# Nanobody substitutions against a CheW-like domain

The surface in question belongs to a CheW-like domain-containing protein from Salinivirgaceae. It consists mostly of strands, with a short helix and some loop residues, and mixes hydrophobic side chains with polar and charged ones.

Target sequence: MTILQHSISVLNYKLGKEILAVNVANVLEVLRNEGVTPIPRSENFVRGIVQFRGEIITVIDFSEKLNLYNNEPTTGKVVIVFNIETPDHSFKVGILADDVMAVENIQPNDIKQVDEITHYYNPEYLEGVVNINDQFVIVLDINKVFSHKEIELIQSVTNEKQ

Starting nanobody: QVQLVESGGGVVQPGRSLRLSCAASGSISRIHGMGWYRQAPGKQRELVASIFIEIDYINYADSVKGRFTISRDNSKNTMYLQMNSLKPEDTAVYYCYALYSLEGGPPPGRMELYWGQGTQVTVSS

Predicted structure:
């Protein structure tokens, strides 16, 4: 894998005890959660919908999607709106978070592969872990988190609520 | 583009206060977040405080909660960090940053970070 020579900027956010990081290039907005409209669940991780700038956006509980150990429902104080780019799709999705902590510049060379982490995170979207002030920050490629089937679900939810 | 200029650093004794300023100029309507980082010699840069402007959401590092307060004066496009009860471990270069949306059509363009040049804070007896 070719590593970029300059730093990348990531948004750090909290889900339970985990600190996750994603590239700010995928972030469209950070919103206060003032009400996610629930929908009938077809998957545990789909929490509902919100309106964002005239569009309906499916909202995902990342703790459920990633099957994190703490089992506590996210407080969902914040919704982070992402633009997701895959070779076949471009779409918007909202992610519930407990807290938005920081924006960081990190060097790609500082990201380590950690075998213990792969029990909890799929290696295809796990960039690795970086240690920031004695805290492990889990770096994800948000463009790779959703499978093709999950993307179809997210988009079908959006289309049904038009 | 956006430019950020910090000021207000200096040398103070433990227990005293300082107020840092970060003046923003340029395309300020595209700033979605601002905040302060600090870097002590030989250490990684660490978050001190941040604000997400649209939702007025403020976050502080645990080490500064209750002592530091971030605020904004929109009429002057200036962010402040009031630092009370300063300790020697607060000694660092303090950088302001802005989370800035690149211009584009709908949806808004991707965001990037812009950094100021930093201002030195030294807390020593």
């Amino acid at each position: 894998m070719t590593i970029l020579q300059h730093s990348i900027s990531v948004l750090n956010y909290k889900l339970g005890k985990e600190i996750l990081a994603v590239n700010v290039a995928n972030v469209l907005e950070v919103l206060r959660n003032e009400g996610v409209t629930p929908i009938p669940r077809s998957e545990n991780f789909v929490r509902g919908i919100v309106q964002f700038r005239g569009e309906i956006i499916t909202v995902i509980d990342f703790s459920e999607k990633l099957n994190l150990y703490n089992n506590e429902p996210t407080t969902g104080k914040v919704v982070i709106v992402f633009n997701i780019e895959t070779p076949d799709h471009s779409f918007k999705v909202g992610i519930l978070a407990d807290d938005v902590m920081a924006v960081e510049n990190i060097q790609p060379n500082d990201i380590k592969q950690v075998d213990e982490i792969t029990h909890y995170y799929n290696p295809e979207y796990l960039e690795g872990v970086v240690n920031i002030n004695d805290q492990f920050v889990i770096v994800l490629d948000i463009n790779k988190v959703f499978s093709h089937k999950e993307i179809e679900l997210i988009q079908s939810v959006t289309n049904e609520k038009q | 583009q956006v430019q950020l200029v910090e000021s207000g650093g200096g040398v103070v004794q433990p227990g005293r206060s300082l107020r840092l300023s970060c003046a923003a100029s340029g395309s300020i309507s595209r700033i979605h977040g601002m905040g302060w980082y600090r870097q002590a010699p030989g250490k990684q840069r660490e978050l001190v405080a941040s604000i997400f402007i649209e939702i007025d959401y403020i976050n502080y590092a645990d080490s500064v909660k209750g002592r530091f307060t971030i605020s904004r004066d929109n009429s002057k496009n200036t962010m402040y960090l009031q630092m009370n009860s300063l300790k020697p471990e607060d000694t660092a270069v303090y950088y302001c940053y802005a989370l800035y949306s690149l211009e584009g059509g709908p949806p808004p363009g991707r965001m990037e970070l812009y950094w100021g040049q930093g201002t030195q804070v030294t807390v020593s007896s």

Every structure and effect here is predicted, and none comes from a binding measurement. Residues are numbered sequentially along each chain, not by an antibody scheme. Each variant is made from, and compared with, the best design so far, called the incumbent.

## Phe52→Asp

Q: The starting nanobody has no reliable pose, so its contacts are unknown. What does Phe52→Asp in CDR2 do?

A: The predicted effect is negative. The pose remains uncertain, so contacts offer no explanation.

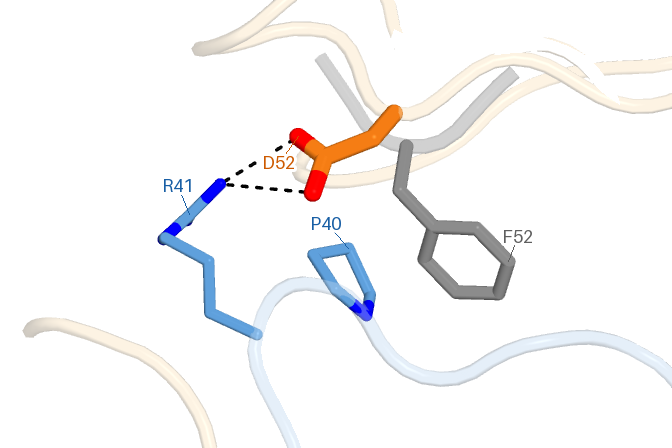
Phe52→Asp near target Pro40 and Arg41, with the old binder superposed on the new pose, the old side chain gray, the new orange and target residues blue. Dashes in these pictures mark polar contacts in a single prediction; the text follows the consensus of the predictions, so the two can differ.

## Arg110→Gly

Q: Arg110 in CDR3 likewise has no known partners. What follows from Arg110→Gly?

A: The substitution is predicted to stabilize the complex greatly, and it joins the incumbent. A credible pose appears, with Gly110 grazing target Val24, Ala25, Val27 and Leu28. Losing a bulky side chain may let the loop approach this helix.

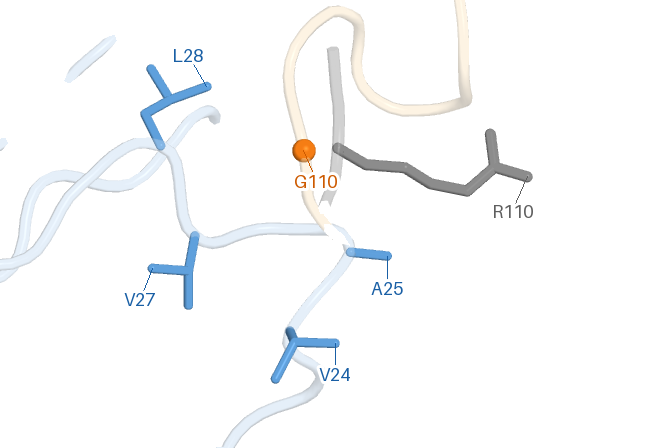
Arg110→Gly with target Val24, Ala25, Val27 and Leu28.

## Glu54→Ser

Q: Glu54 in CDR2 rests against target Glu29, another acid. How does Glu54→Ser fare?

A: Predicted binding is stronger, and serine is carried forward. It hydrogen-bonds to target Glu29 and the Val30 backbone, so repulsion has probably given way to attraction. Elsewhere, binder Tyr97 gains contact with target Val103, while some other contacts lapse.

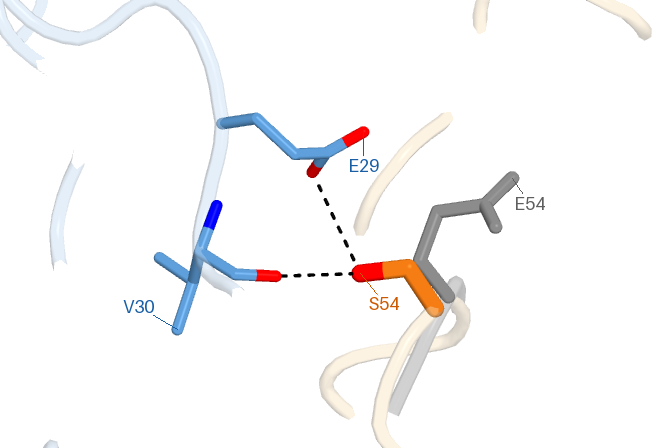
Glu54→Ser with target Glu29 and Val30.

## Tyr97→Arg

Q: Tyr97 in CDR3 lies against target Val103. What happens with Tyr97→Arg?

A: It is predicted to be strongly deleterious. No dependable pose survives, perhaps because a charged group is a poor partner for valine.

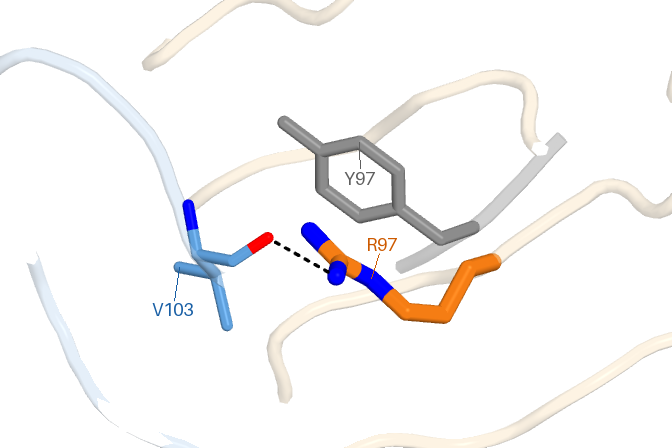
Tyr97→Arg with target Val103.

## Glu112→Val

Q: Glu112 in CDR3 only brushes target Val24. What does Glu112→Val change?

A: The substitution is predicted to be neutral, and glutamate stays. Valine makes equally faint contact, suggesting that this side chain contributes little.

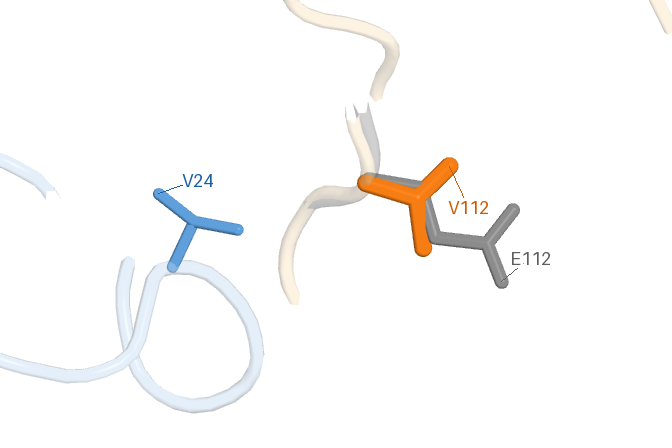
Glu112→Val with target Val24.

## Leu113→Phe

Q: Leu113 in CDR3 nestles against target Ser9, Val103 and Glu104. What comes of Leu113→Phe?

A: The change is computed to be unfavorable. The ring reaches target Asn105 instead of Glu104, and binder Tyr97 loses target Val103. The extra bulk may disturb neighboring packing.

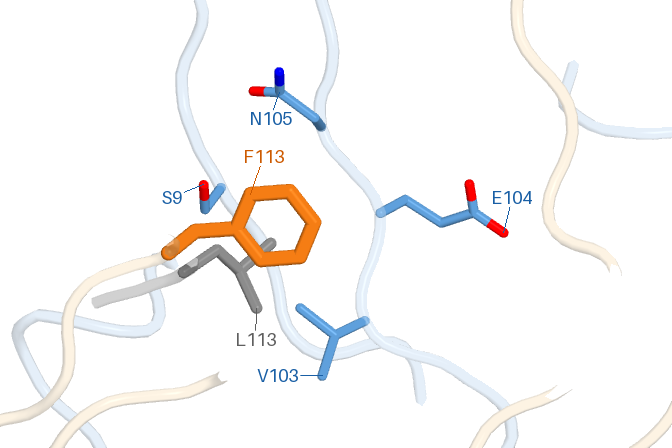
Leu113→Phe with target Ser9, Val103, Glu104 and Asn105.

## Phe52→Arg

Q: In the incumbent, Phe52 covers target Leu11, Val100 and Val103. What is the effect of Phe52→Arg?

A: Predicted binding is much weaker. Arginine touches target Val100 and hydrogen-bonds to its backbone, but abandons Leu11 and Val103. Binder Tyr57 also loses target Asp99 and Val100. This hydrophobic patch seems ill suited to a charge.

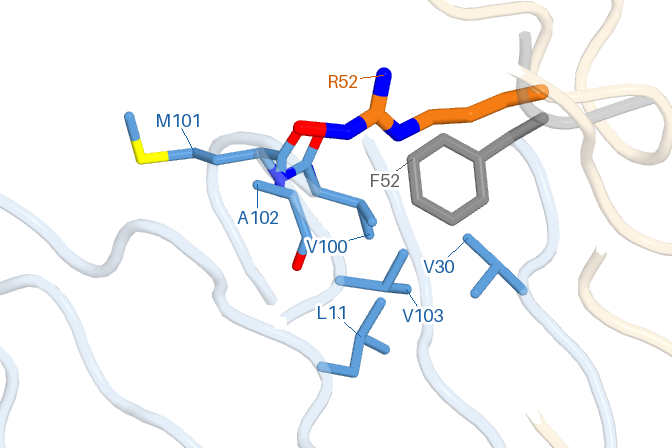
Phe52→Arg with target Leu11, Val30 and Val100 through Val103.

## Leu113→Trp

Q: Leu113 still meets target Ser9, Val103 and Glu104. How does Leu113→Trp compare?

A: It is predicted to destabilize the complex severely, leaving no trustworthy pose. Tryptophan is larger than phenylalanine and fares worse, which suggests limited room.

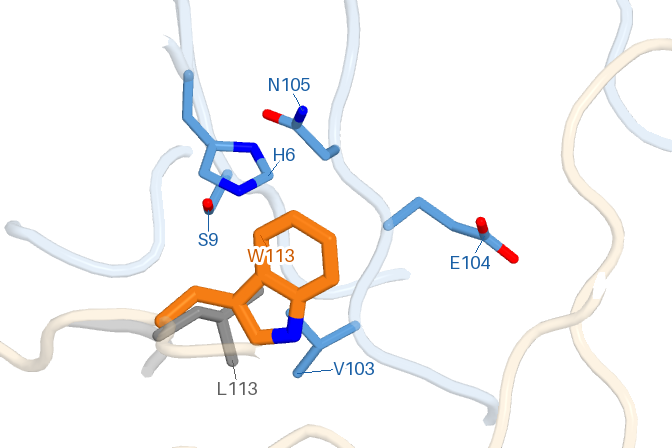
Leu113→Trp with target His6, Ser9, Val103, Glu104 and Asn105.

## Ser54→Asn

Q: Ser54 hydrogen-bonds to target Glu29 and the Val30 backbone. What does Ser54→Asn bring?

A: The predicted effect is positive, and asparagine enters the incumbent. It gives up the backbone bond but both hydrogen-bonds to Glu29 and rests against it. Binder Phe52 gains target Val30, and binder Pro108 gains target Ala25 and Asn26. Asparagine plausibly combines some of glutamate's reach with serine's neutrality.

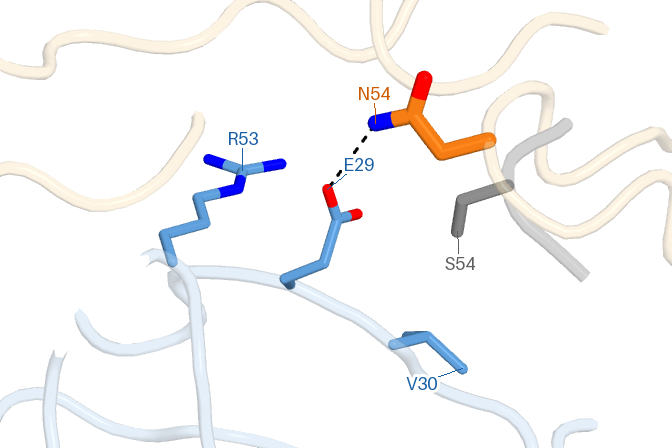
Ser54→Asn with target Glu29, Val30 and Arg53.

## Gly33→Ala

Q: Gly33 in CDR1 makes no lasting contact with the target. What results from Gly33→Ala?

A: The substitution is predicted to be deleterious. Alanine makes no lasting contact either, yet binder Asn54, Pro107 and Pro108 lose packing against target Glu29, Glu85 and Ala25, respectively. The methyl group may act indirectly, by nudging the loops.

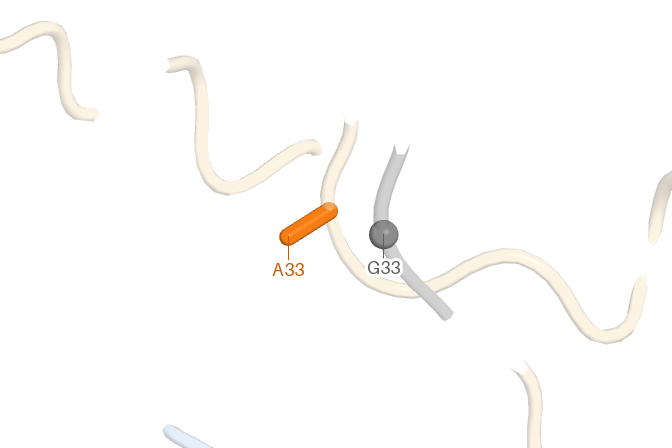
Gly33→Ala, with no target residue near enough to draw.

## Glu103→Tyr

Q: Binder Glu103 in CDR3 forms a salt bridge with target Arg53. What does Glu103→Tyr do?

A: Predicted binding is essentially unchanged, so the incumbent stands. Tyrosine lies against target Leu28, Phe52 and Arg53, and this packing may offset the lost salt bridge.

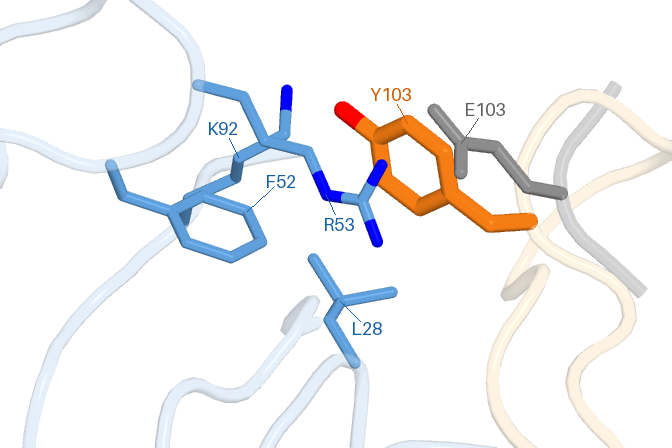
Glu103→Tyr with target Leu28, Phe52, Arg53 and Lys92.

## Met111→Lys

Q: The backbone of Met111 in CDR3 hydrogen-bonds to that of target Val24, Ala25 and Val27. What follows from Met111→Lys?

A: The change is computed to be highly unfavorable. The pose shifts, lysine finds no steady partner, and binder His32 loses its hydrogen bond to target Glu29. Although the old bonds use only backbone, the side chain may help hold the loop in position to make them.

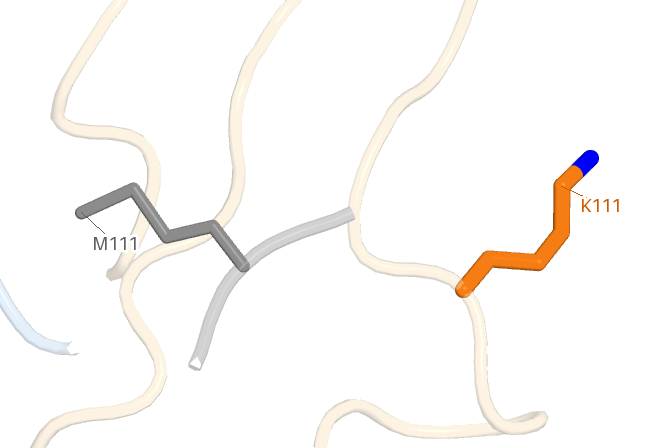
Met111→Lys, with the old binder superposed on the new pose and no target residue near enough to draw.

## Leu99→Phe

Q: Leu99 in CDR3 spans target Val24 and Val103. How does Leu99→Phe fare?

A: Predicted binding is weaker. Phenylalanine keeps only Val103. Binder Arg30 gains a salt bridge to target Glu29 but nears the like-charged target Arg53, which loses its bridge to binder Glu103. The ring probably fits less well than branched leucine.

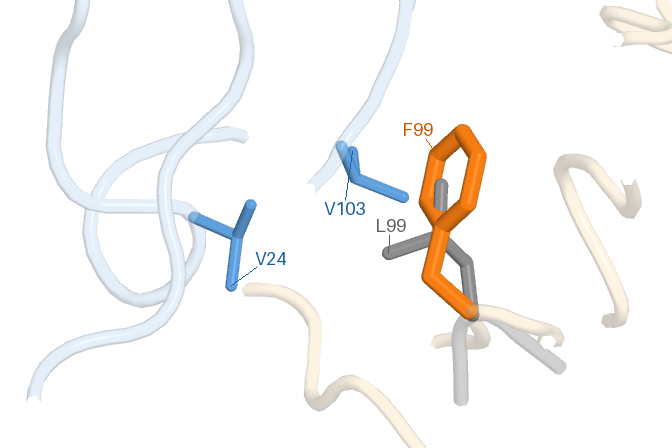
Leu99→Phe with target Val24 and Val103.

## Ile55→Leu

Q: Ile55 in CDR2 lies along target Val30, Leu31 and Arg32, its backbone hydrogen-bonded to Arg32. What comes of Ile55→Leu?

A: It is predicted to destabilize the complex markedly. Leucine keeps the same partners, so local contacts do not explain this. Binder Tyr37, Leu47 and Phe52 lose packing against target Val103, Ala102 and Val30, respectively, hinting that isoleucine's shape helps seat the nanobody.

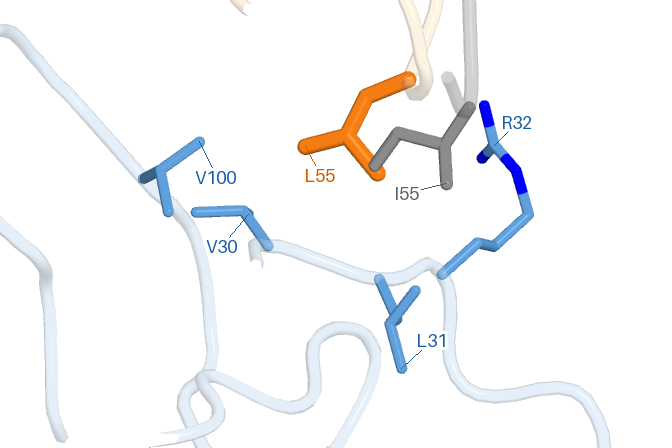
Ile55→Leu with target Val30, Leu31, Arg32 and Val100.

## Phe52→Tyr

Q: Binder Phe52 now contacts target Leu11, Val30 and Val100. What happens with Phe52→Tyr?

A: The predicted effect is negative. Tyrosine retains those partners, adds target Val103 and hydrogen-bonds to the target's Met101 backbone, but binder Pro107 and Pro108 lose packing. Accommodating the hydroxyl may cost more than its bond returns.

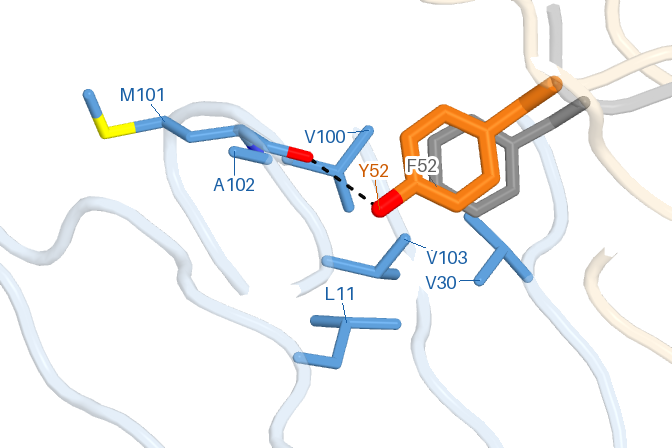
Phe52→Tyr with target Leu11, Val30 and Val100 through Val103.

## What this target wants from a binder

The best design carries Arg110→Gly and, by way of serine, Glu54→Asn. It has a confident modelled interface and much stronger predicted binding than the start.

Final nanobody: QVQLVESGGGVVQPGRSLRLSCAASGSISRIHGMGWYRQAPGKQRELVASIFINIDYINYADSVKGRFTISRDNSKNTMYLQMNSLKPEDTAVYYCYALYSLEGGPPPGGMELYWGQGTQVTVSS

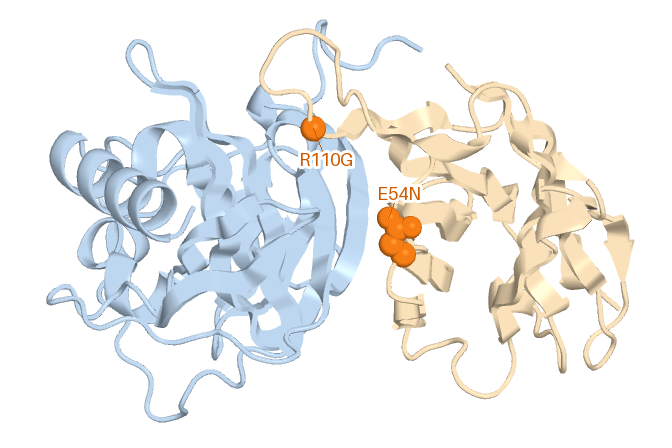
The final complex, with the target pale blue, the binder pale orange and side chains that differ from the start as orange spheres.

The predictions favor a CDR3 whose backbone pairs with the target's helix around Ala25, with glycine at binder position 110 and methionine at 111. Facing target Glu29, they favor a neutral hydrogen-bond donor at binder position 54, asparagine above serine.

For the target's hydrophobic surface, they favor binder Phe52 over Leu11, Val30 and Val100, and binder Ile55 along Val30 to Arg32. Binder Tyr97, Leu99 and Leu113 surround target Val103, with framework Tyr37 assisting in the model. Binder positions 103 and 112 tolerate the alternatives tried.

The predictions disfavor an acid at binder position 54, charges at 52, 97, 110 or 111, and aromatic rings at 99 or 113. Even conservative changes, such as alanine at 33, tyrosine at 52 or leucine at 55, are predicted to weaken binding.